Client: The target is a PIN domain nuclease from a Gammaproteobacteria bacterium: MKTVVIDTNALISFLTDRNPEQQDKIASLLQDAAELRITVLIHHHVLSEFVYVLDSIYEIPKTSINAMISDLAEMPGIEFISSLDVATLLSLWPESVADYGDAMIVSASLAVKGSVIATFDKNLRKSLSRLNLNTFKMS

My starting binder is a nanobody, numbered sequentially along its chain: QVQLVESGGGLVRTGGSLRLSCAASGSISSLPPMKWYRQAPGLQREWIATIFILGSTLYASSVEGRFTGSRENEETVYLYLNNLEPEDTAVYYCEVLDTSTREKYWGQGTQVTVSS

Co-folded model of the target and the binder:
Amino acid sequence: MKTVVIDTNALISFLTDRNPEQQDKIASLLQDAAELRITVLIHHHVLSEFVYVLDSIYEIPKTSINAMISDLAEMPGIEFISSLDVATLLSLWPESVADYGDAMIVSASLAVKGSVIATFDKNLRKSLSRLNLNTFKMS
Amino acid sequence: QVQLVESGGGLVRTGGSLRLSCAASGSISSLPPMKWYRQAPGLQREWIATIFILGSTLYASSVEGRFTGSRENEETVYLYLNNLEPEDTAVYYCEVLDTSTREKYWGQGTQVTVSS
């Protein structure tokens, strides 16, 4: 069973209509998780960024964001993680991974053997390639 | 209190279609995700769809491609059942979570019967 670490932009692409193609791809990923074909890990940093974007940019009511996260938390195959390996994080950021949030995601993925990262972000994908790390193939 | 009412069930032949609806009333948070479940005779309740606040949906693989969920507004969702088979015969329920109380509310269910 594959383990996938999802980044913030991928999660937002599912829950908004900003990019229908990306939305469909993440819907397939989350359906696989709901059916226990994969495990999707949501790092607490991703959750924090997710809440900020929905609240501050999309102006979605906080009670609605709570309900959305509650539904995600009840899905089989979705797990929230809070790992923090400061030594690994600092070894990645900023030299190998320029964005701090991305470095948190990469560090979290390295702590879970066999995990891969699901992202649409071109810069993060380039960083993963330079690190000889695979991304999850979406579709 | 939150109240949910499912409707739209009925008797239909194999290959037929139905539209189920779920209407919420009472003290419910705006734009809640709503879920659809079903329970066939002698089986456990089965998740079949989640309709999120902005209309994005997830489906169980058993119904993907045949069922389509949509959100009409903050209190009403639909589930379109297409290409129905006898195995789809069940009582269909909707569910919502009240985030302030952390209580789940279920409707009474609506019966769908698919004949050969």

Where does it sit?

Consultant: On a mostly helical face. The binder's CDR2 covers a hydrophobic patch including target Phe14, Leu15, Leu30 and Met68. CDR1 and CDR3 meet the helix bearing target Ser70, Asp71 and Glu74, while the framework reaches target Gln31 and Glu35. All structures and binding effects here are computed, not measured. Each design is compared with the template, the best so far.

Client: What does L97R do to target engagement?

Consultant: The prediction is weaker engagement. Leu97 in CDR3 only grazes target Ser70. Arginine might seem suited to the acidic helix, but the variant has no reliable pose, and that faint contact doesn't explain the loss.

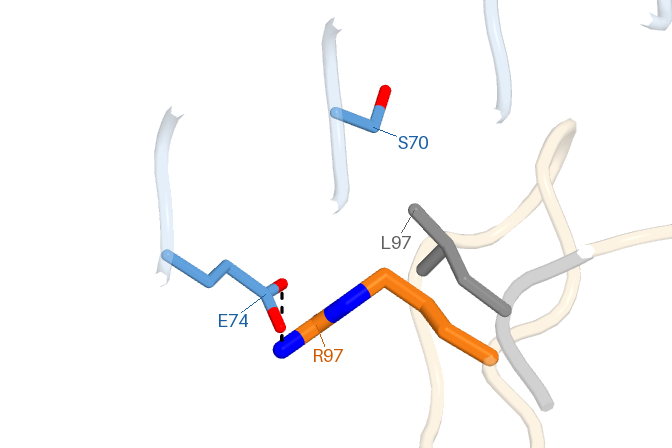
L97R near target Ser70 and Glu74, with the old side chain gray, the new one orange and target residues blue. In every panel, a dashed line is a polar contact in that particular model; the discussion ignores those that don't recur across predictions.

Client: Would K104D bind more weakly or more strongly?

Consultant: More weakly, by prediction. Lys104 in CDR3 forms a salt bridge with target Glu74. Aspartate would probably turn attraction into repulsion, and no dependable pose emerges.

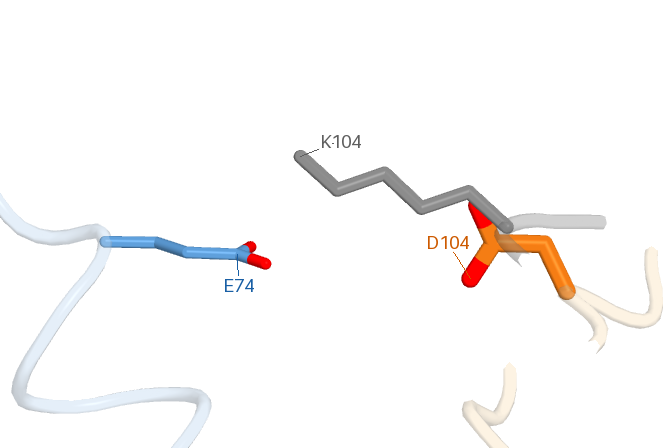
K104D beside target Glu74.

Client: S30T+P33R: good idea or bad?

Consultant: Bad; predicted binding drops. In CDR1, Ser30 brushes target Pro61 and Ser64, while Pro33 nestles against target Ala67, Met68 and Asp71. Arginine may be too bulky there, but the variant's placement is uncertain and either swap could be responsible.

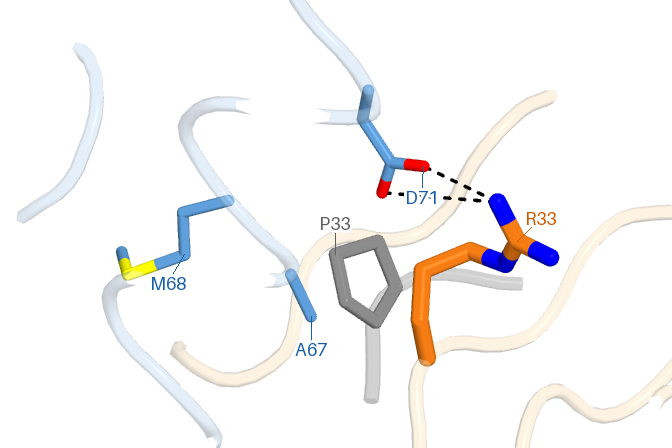
P33R among target Ala67, Met68 and Asp71.

Client: Should I avoid I53L?

Consultant: Yes, modelled binding falls. Ile53 in CDR2 rests on target Ser64 and Met68. Leucine is similarly hydrophobic yet yields no convincing complex, suggesting that isoleucine's branching matters.

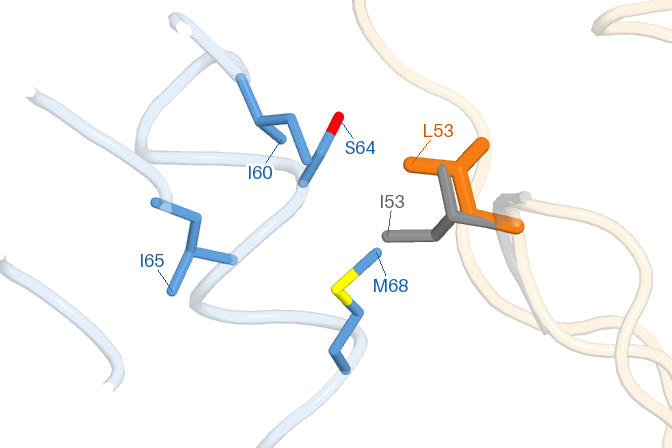
I53L near target Ile60, Ser64, Ile65 and Met68.

Client: Would I53P+L58V make the binder better?

Consultant: Probably not; it is predicted to be worse, with no settled pose. Proline could distort CDR2 at Ile53. Leu58, also in CDR2, lies against target Phe14, Ala27, Leu30 and Met75, which the shorter valine may struggle to reach.

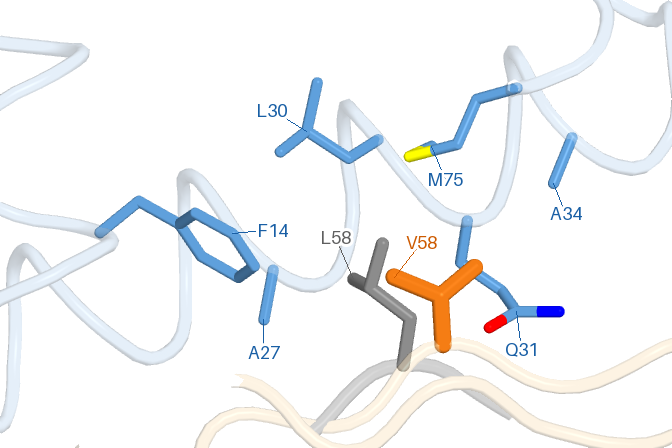
L58V facing target Phe14, Ala27, Leu30 and Met75.

Client: What do you expect from L54H+R102N?

Consultant: Weaker predicted engagement. Leu54 in CDR2 touches target Leu15, Thr16 and Ile60, and Arg102 in CDR3 hydrogen-bonds to target Asn66 and Ser70. One swap adds polarity and the other shortens a donor; together they leave the pose unresolved.

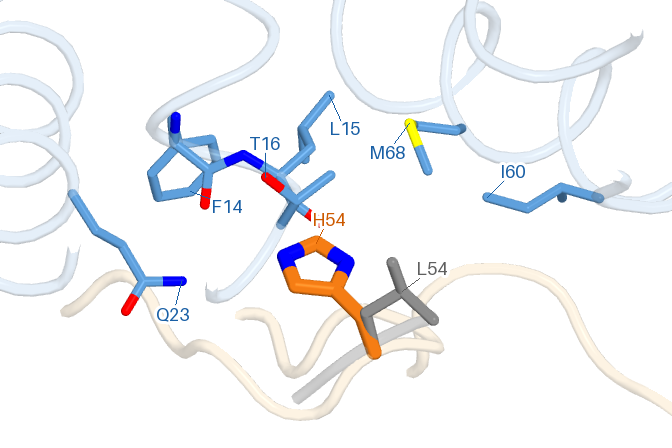
L54H laid onto the template's pose, near target Leu15, Thr16 and Ile60.

Client: Is F52Q+L54K weaker or stronger?

Consultant: Weaker in the prediction, with no trustworthy pose. Phe52 in CDR2 sits against target Phe14, Leu15 and Met68. Replacing it and Leu54 with polar side chains plausibly leaves that greasy patch poorly covered.

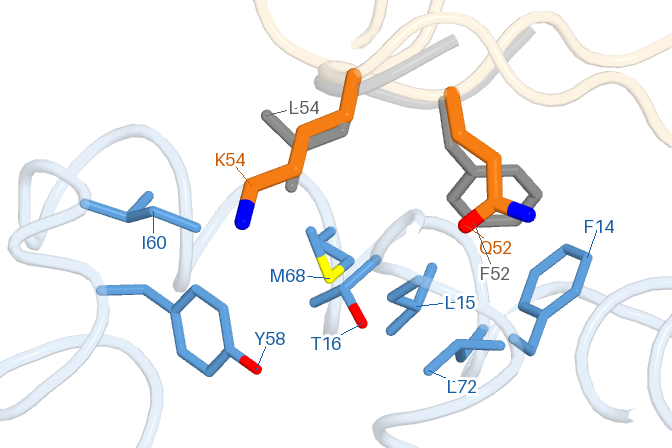
F52Q+L54K laid onto the template's pose, near target Phe14, Leu15, Ile60 and Met68.

Client: Is S30R+L97E a good idea?

Consultant: No, expected affinity falls. Binder Ser30 and Leu97 hardly meet the target, and the variant can't be placed reliably. Glutamate near target Asp71 and Glu74 could be repelled, though arginine also fails at position 97, so charge is a doubtful explanation.

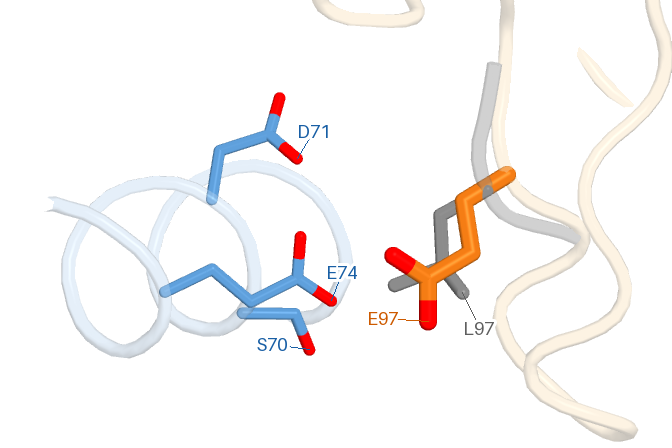
L97E near target Ser70, Asp71 and Glu74.

Client: Is P33A+L54I one to avoid?

Consultant: Yes, computed binding drops. Alanine removes the binder's proline ring beside target Ala67, Met68 and Asp71, and isoleucine reshapes its contact with target Leu15, Thr16 and Ile60. Without a clear pose, neither can be singled out.

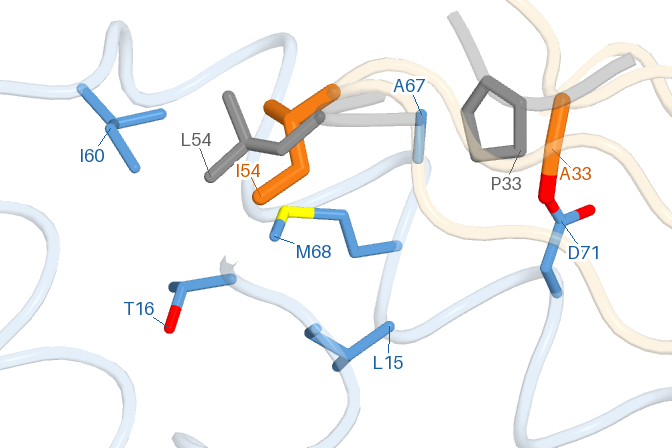
P33A+L54I with target Leu15, Thr16, Ile60, Ala67, Met68 and Asp71.

Client: Would L54P+L97S improve things?

Consultant: Probably not; the prediction looks worse and offers no firm pose. Proline restricts CDR2's backbone and may lose Leu54's reach to target Leu15 and Ile60, while serine removes hydrophobic bulk from CDR3.

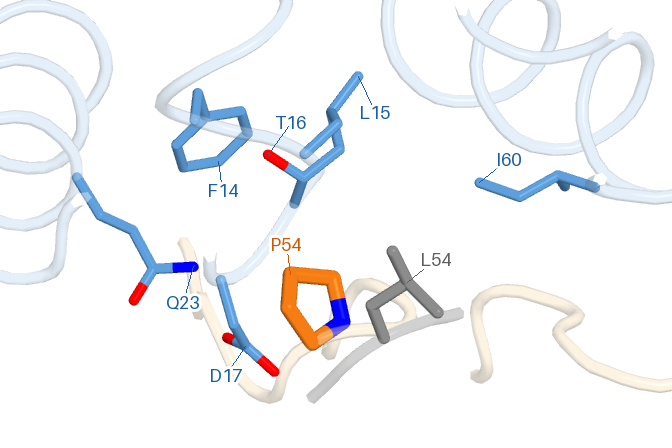
L54P near target Leu15, Thr16 and Ile60.

Client: How would S30G+F52T affect engagement?

Consultant: It is predicted to weaken, leaving the complex ill defined. Threonine probably cannot cover target Phe14, Leu15 and Met68 as the binder's Phe52 does, though glycine loosening CDR1 may contribute.

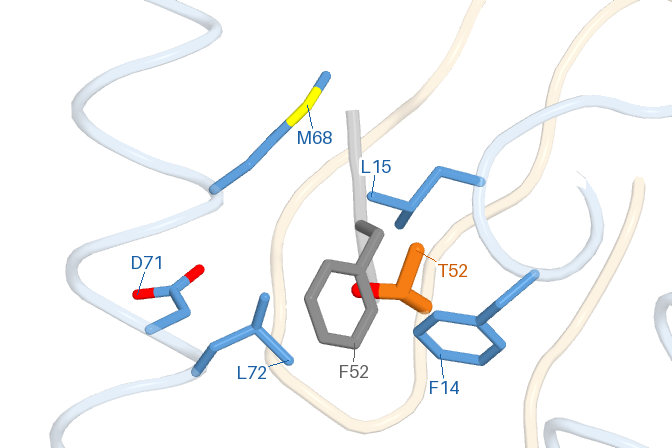
F52T facing target Phe14, Leu15 and Met68.

Client: And R102N alone, weaker or stronger?

Consultant: Weaker, as modelled, again without a credible pose. Asparagine is likely too short to keep arginine's hydrogen bonds to target Asn66 and Ser70. This swap could therefore account for the L54H+R102N result by itself. The starting sequence remains the template.

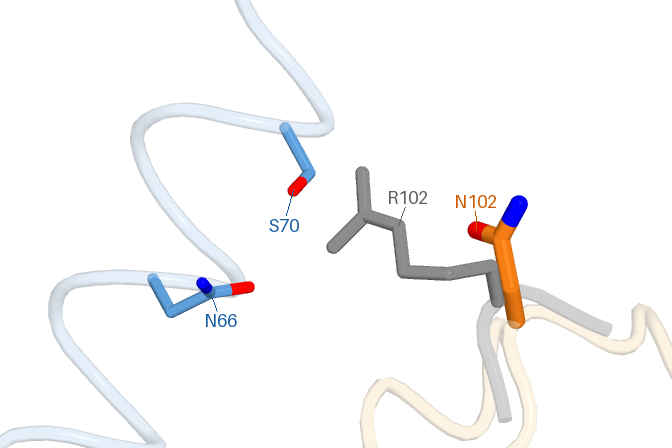
R102N beside target Asn66 and Ser70.

Client: P32G: good or bad for binding?

Consultant: Good; predicted affinity rises, and this becomes the template. Pro32 in CDR1 has no steady target contact, and glycine merely skims target Ala67. Binder Phe52, Leu54 and Thr99 even lose touch with target Met68, Thr16 and Asn66, respectively. Contacts don't explain the gain; perhaps the freer loop settles more comfortably.

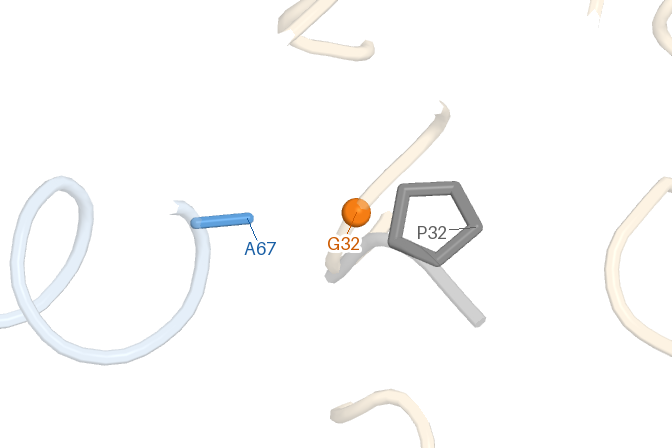
P32G near target Ala67.

Client: Should Y59W be avoided?

Consultant: No, it boosts predicted binding and joins P32G in the template. This CDR2 position makes a backbone hydrogen bond to target Gln31 with either side chain. The larger ring might steady the binder, but the contacts reveal no cause.

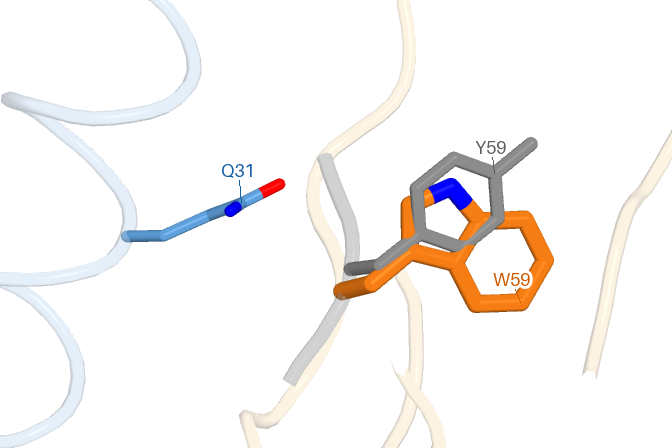
Y59W beside target Gln31.

Client: Would P33A+K104H make it better?

Consultant: Yes, far better by prediction, so both swaps are carried forward. Binder Ala33 gives up proline's contact with target Ala67 but stays against Asp71 and gains a backbone hydrogen bond to it, plausibly through the amide hydrogen that proline lacks. Binder His104 trades the salt bridge with target Glu74 for a hydrogen bond. Binder Phe52 also gains target Asp71, while Leu54 loses target Ile60.

Neither swap can take sole credit. P33A lost earlier alongside L54I, so its partner or the surrounding sequence seems to matter.

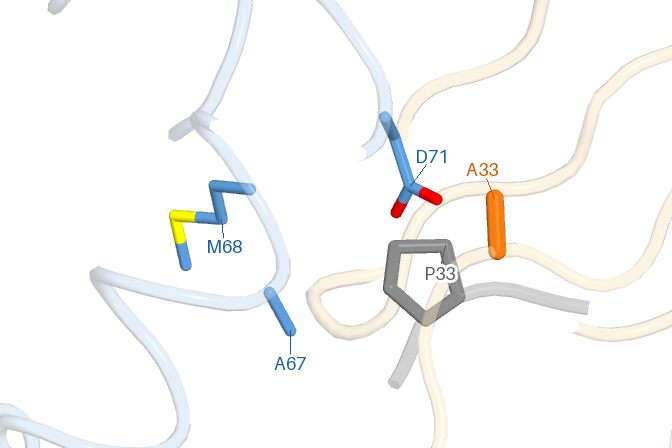
P33A among target Ala67, Met68 and Asp71.

Client: What is your forecast for G32Y+L58R?

Consultant: Much weaker predicted engagement, with no reliable pose. Binder Gly32 lightly touches target Ala67 and Asp71, where tyrosine may crowd the loop. Arginine would put a charge where binder Leu58 meets target Phe14, Ala27, Leu30, Gln31 and Met75, a largely nonpolar pocket. Either could hurt.

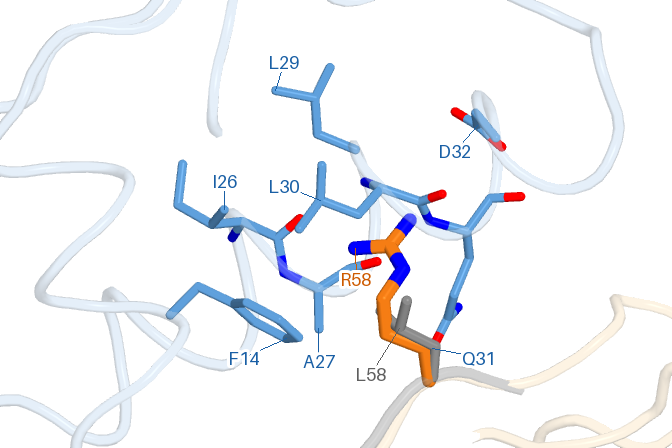
L58R laid onto the template's pose, near target Phe14, Ala27, Leu30 and Gln31.

Client: Does G32N bind more weakly or more strongly?

Consultant: More weakly, the prediction says. Asparagine fits closer against target Ala67 and Asp71, hydrogen-bonding to the latter, and binder Leu97 gains contact with target Glu74. But binder Lys35 loses its salt bridge to Glu74, Thr99 its contact with target Ala67, and Arg102 its hydrogen bond to target Ser70. The local gain seems to cost more elsewhere.

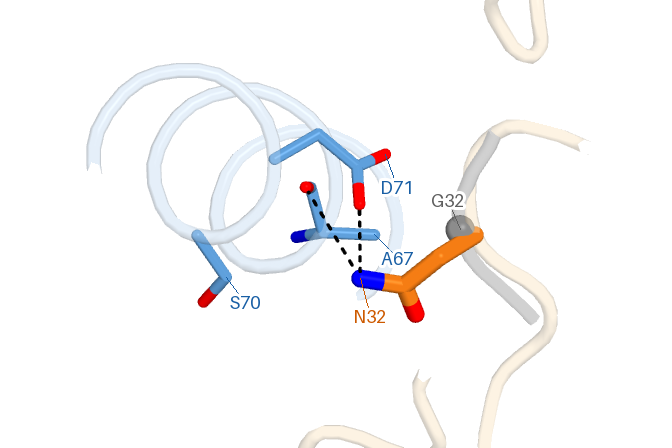
G32N with target Ala67, Ser70 and Asp71.

Client: L58N+L97N: good idea or bad?

Consultant: Bad; modelled binding drops sharply. Binder Asn58 hydrogen-bonds to the backbone of target Leu30 and Gln31 and still touches Leu30, but loses Phe14, Ala27 and Met75. Binder Asn97 turns a faint contact with target Glu74 into a hydrogen bond. The new bonds probably don't repay the lost hydrophobic burial, though the swaps can't be separated.

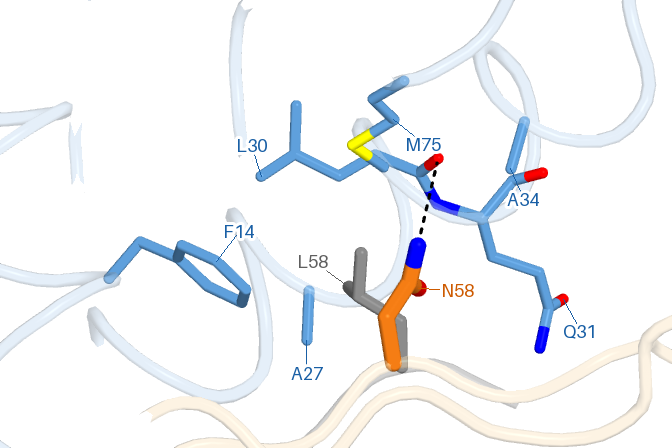
L58N facing target Phe14, Ala27, Leu30, Gln31 and Met75.

Client: Which design comes out best overall?

Consultant: P32G+P33A+Y59W+K104H, which has a confidently modelled interface and is predicted to bind far better than the start: QVQLVESGGGLVRTGGSLRLSCAASGSISSLGAMKWYRQAPGLQREWIATIFILGSTLWASSVEGRFTGSRENEETVYLYLNNLEPEDTAVYYCEVLDTSTREHYWGQGTQVTVSS

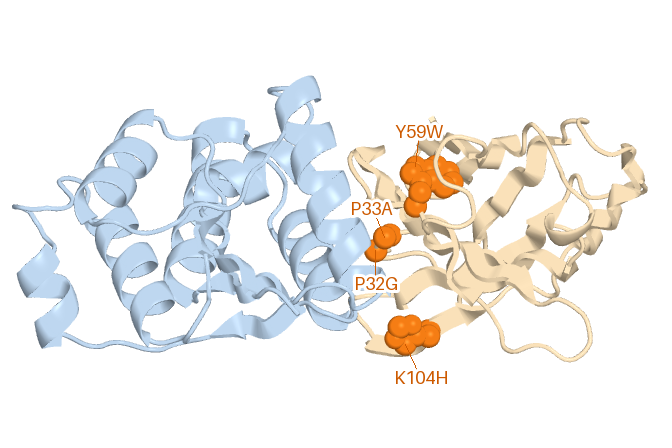
The final complex, with the target pale blue, the binder pale orange and side chains that differ from the start as orange spheres.

Client: So what does this target want from a binder?

Consultant: The predictions favor a hydrophobic CDR2: Phe52 against target Phe14, Leu15 and Leu72, Ile53 and Leu54 on target Met68, and Leu58 in the pocket between target Phe14, Leu30 and Met75. Of those, only Ile53 is changed alone, so the others rest on paired swaps. They also favor tryptophan at binder position 59, whose backbone bonds to target Gln31, with framework Ser61 and Glu64 bonding to target Glu35 and Gln31.

Along the acidic helix, they favor small CDR1 residues, Gly32 and Ala33, with the latter's backbone bonding to target Asp71. Binder Lys35 and His104 serve as donors to target Glu74, and the long Arg102 reaches target Asn66 and Ser70.

They disfavor polar or shortened replacements in CDR2's hydrophobic patch, bulk at binder positions 32 and 33, aspartate at 104, and replacing Leu97 despite its slight contact. An added hydrogen bond is not expected to help when it displaces good contacts elsewhere.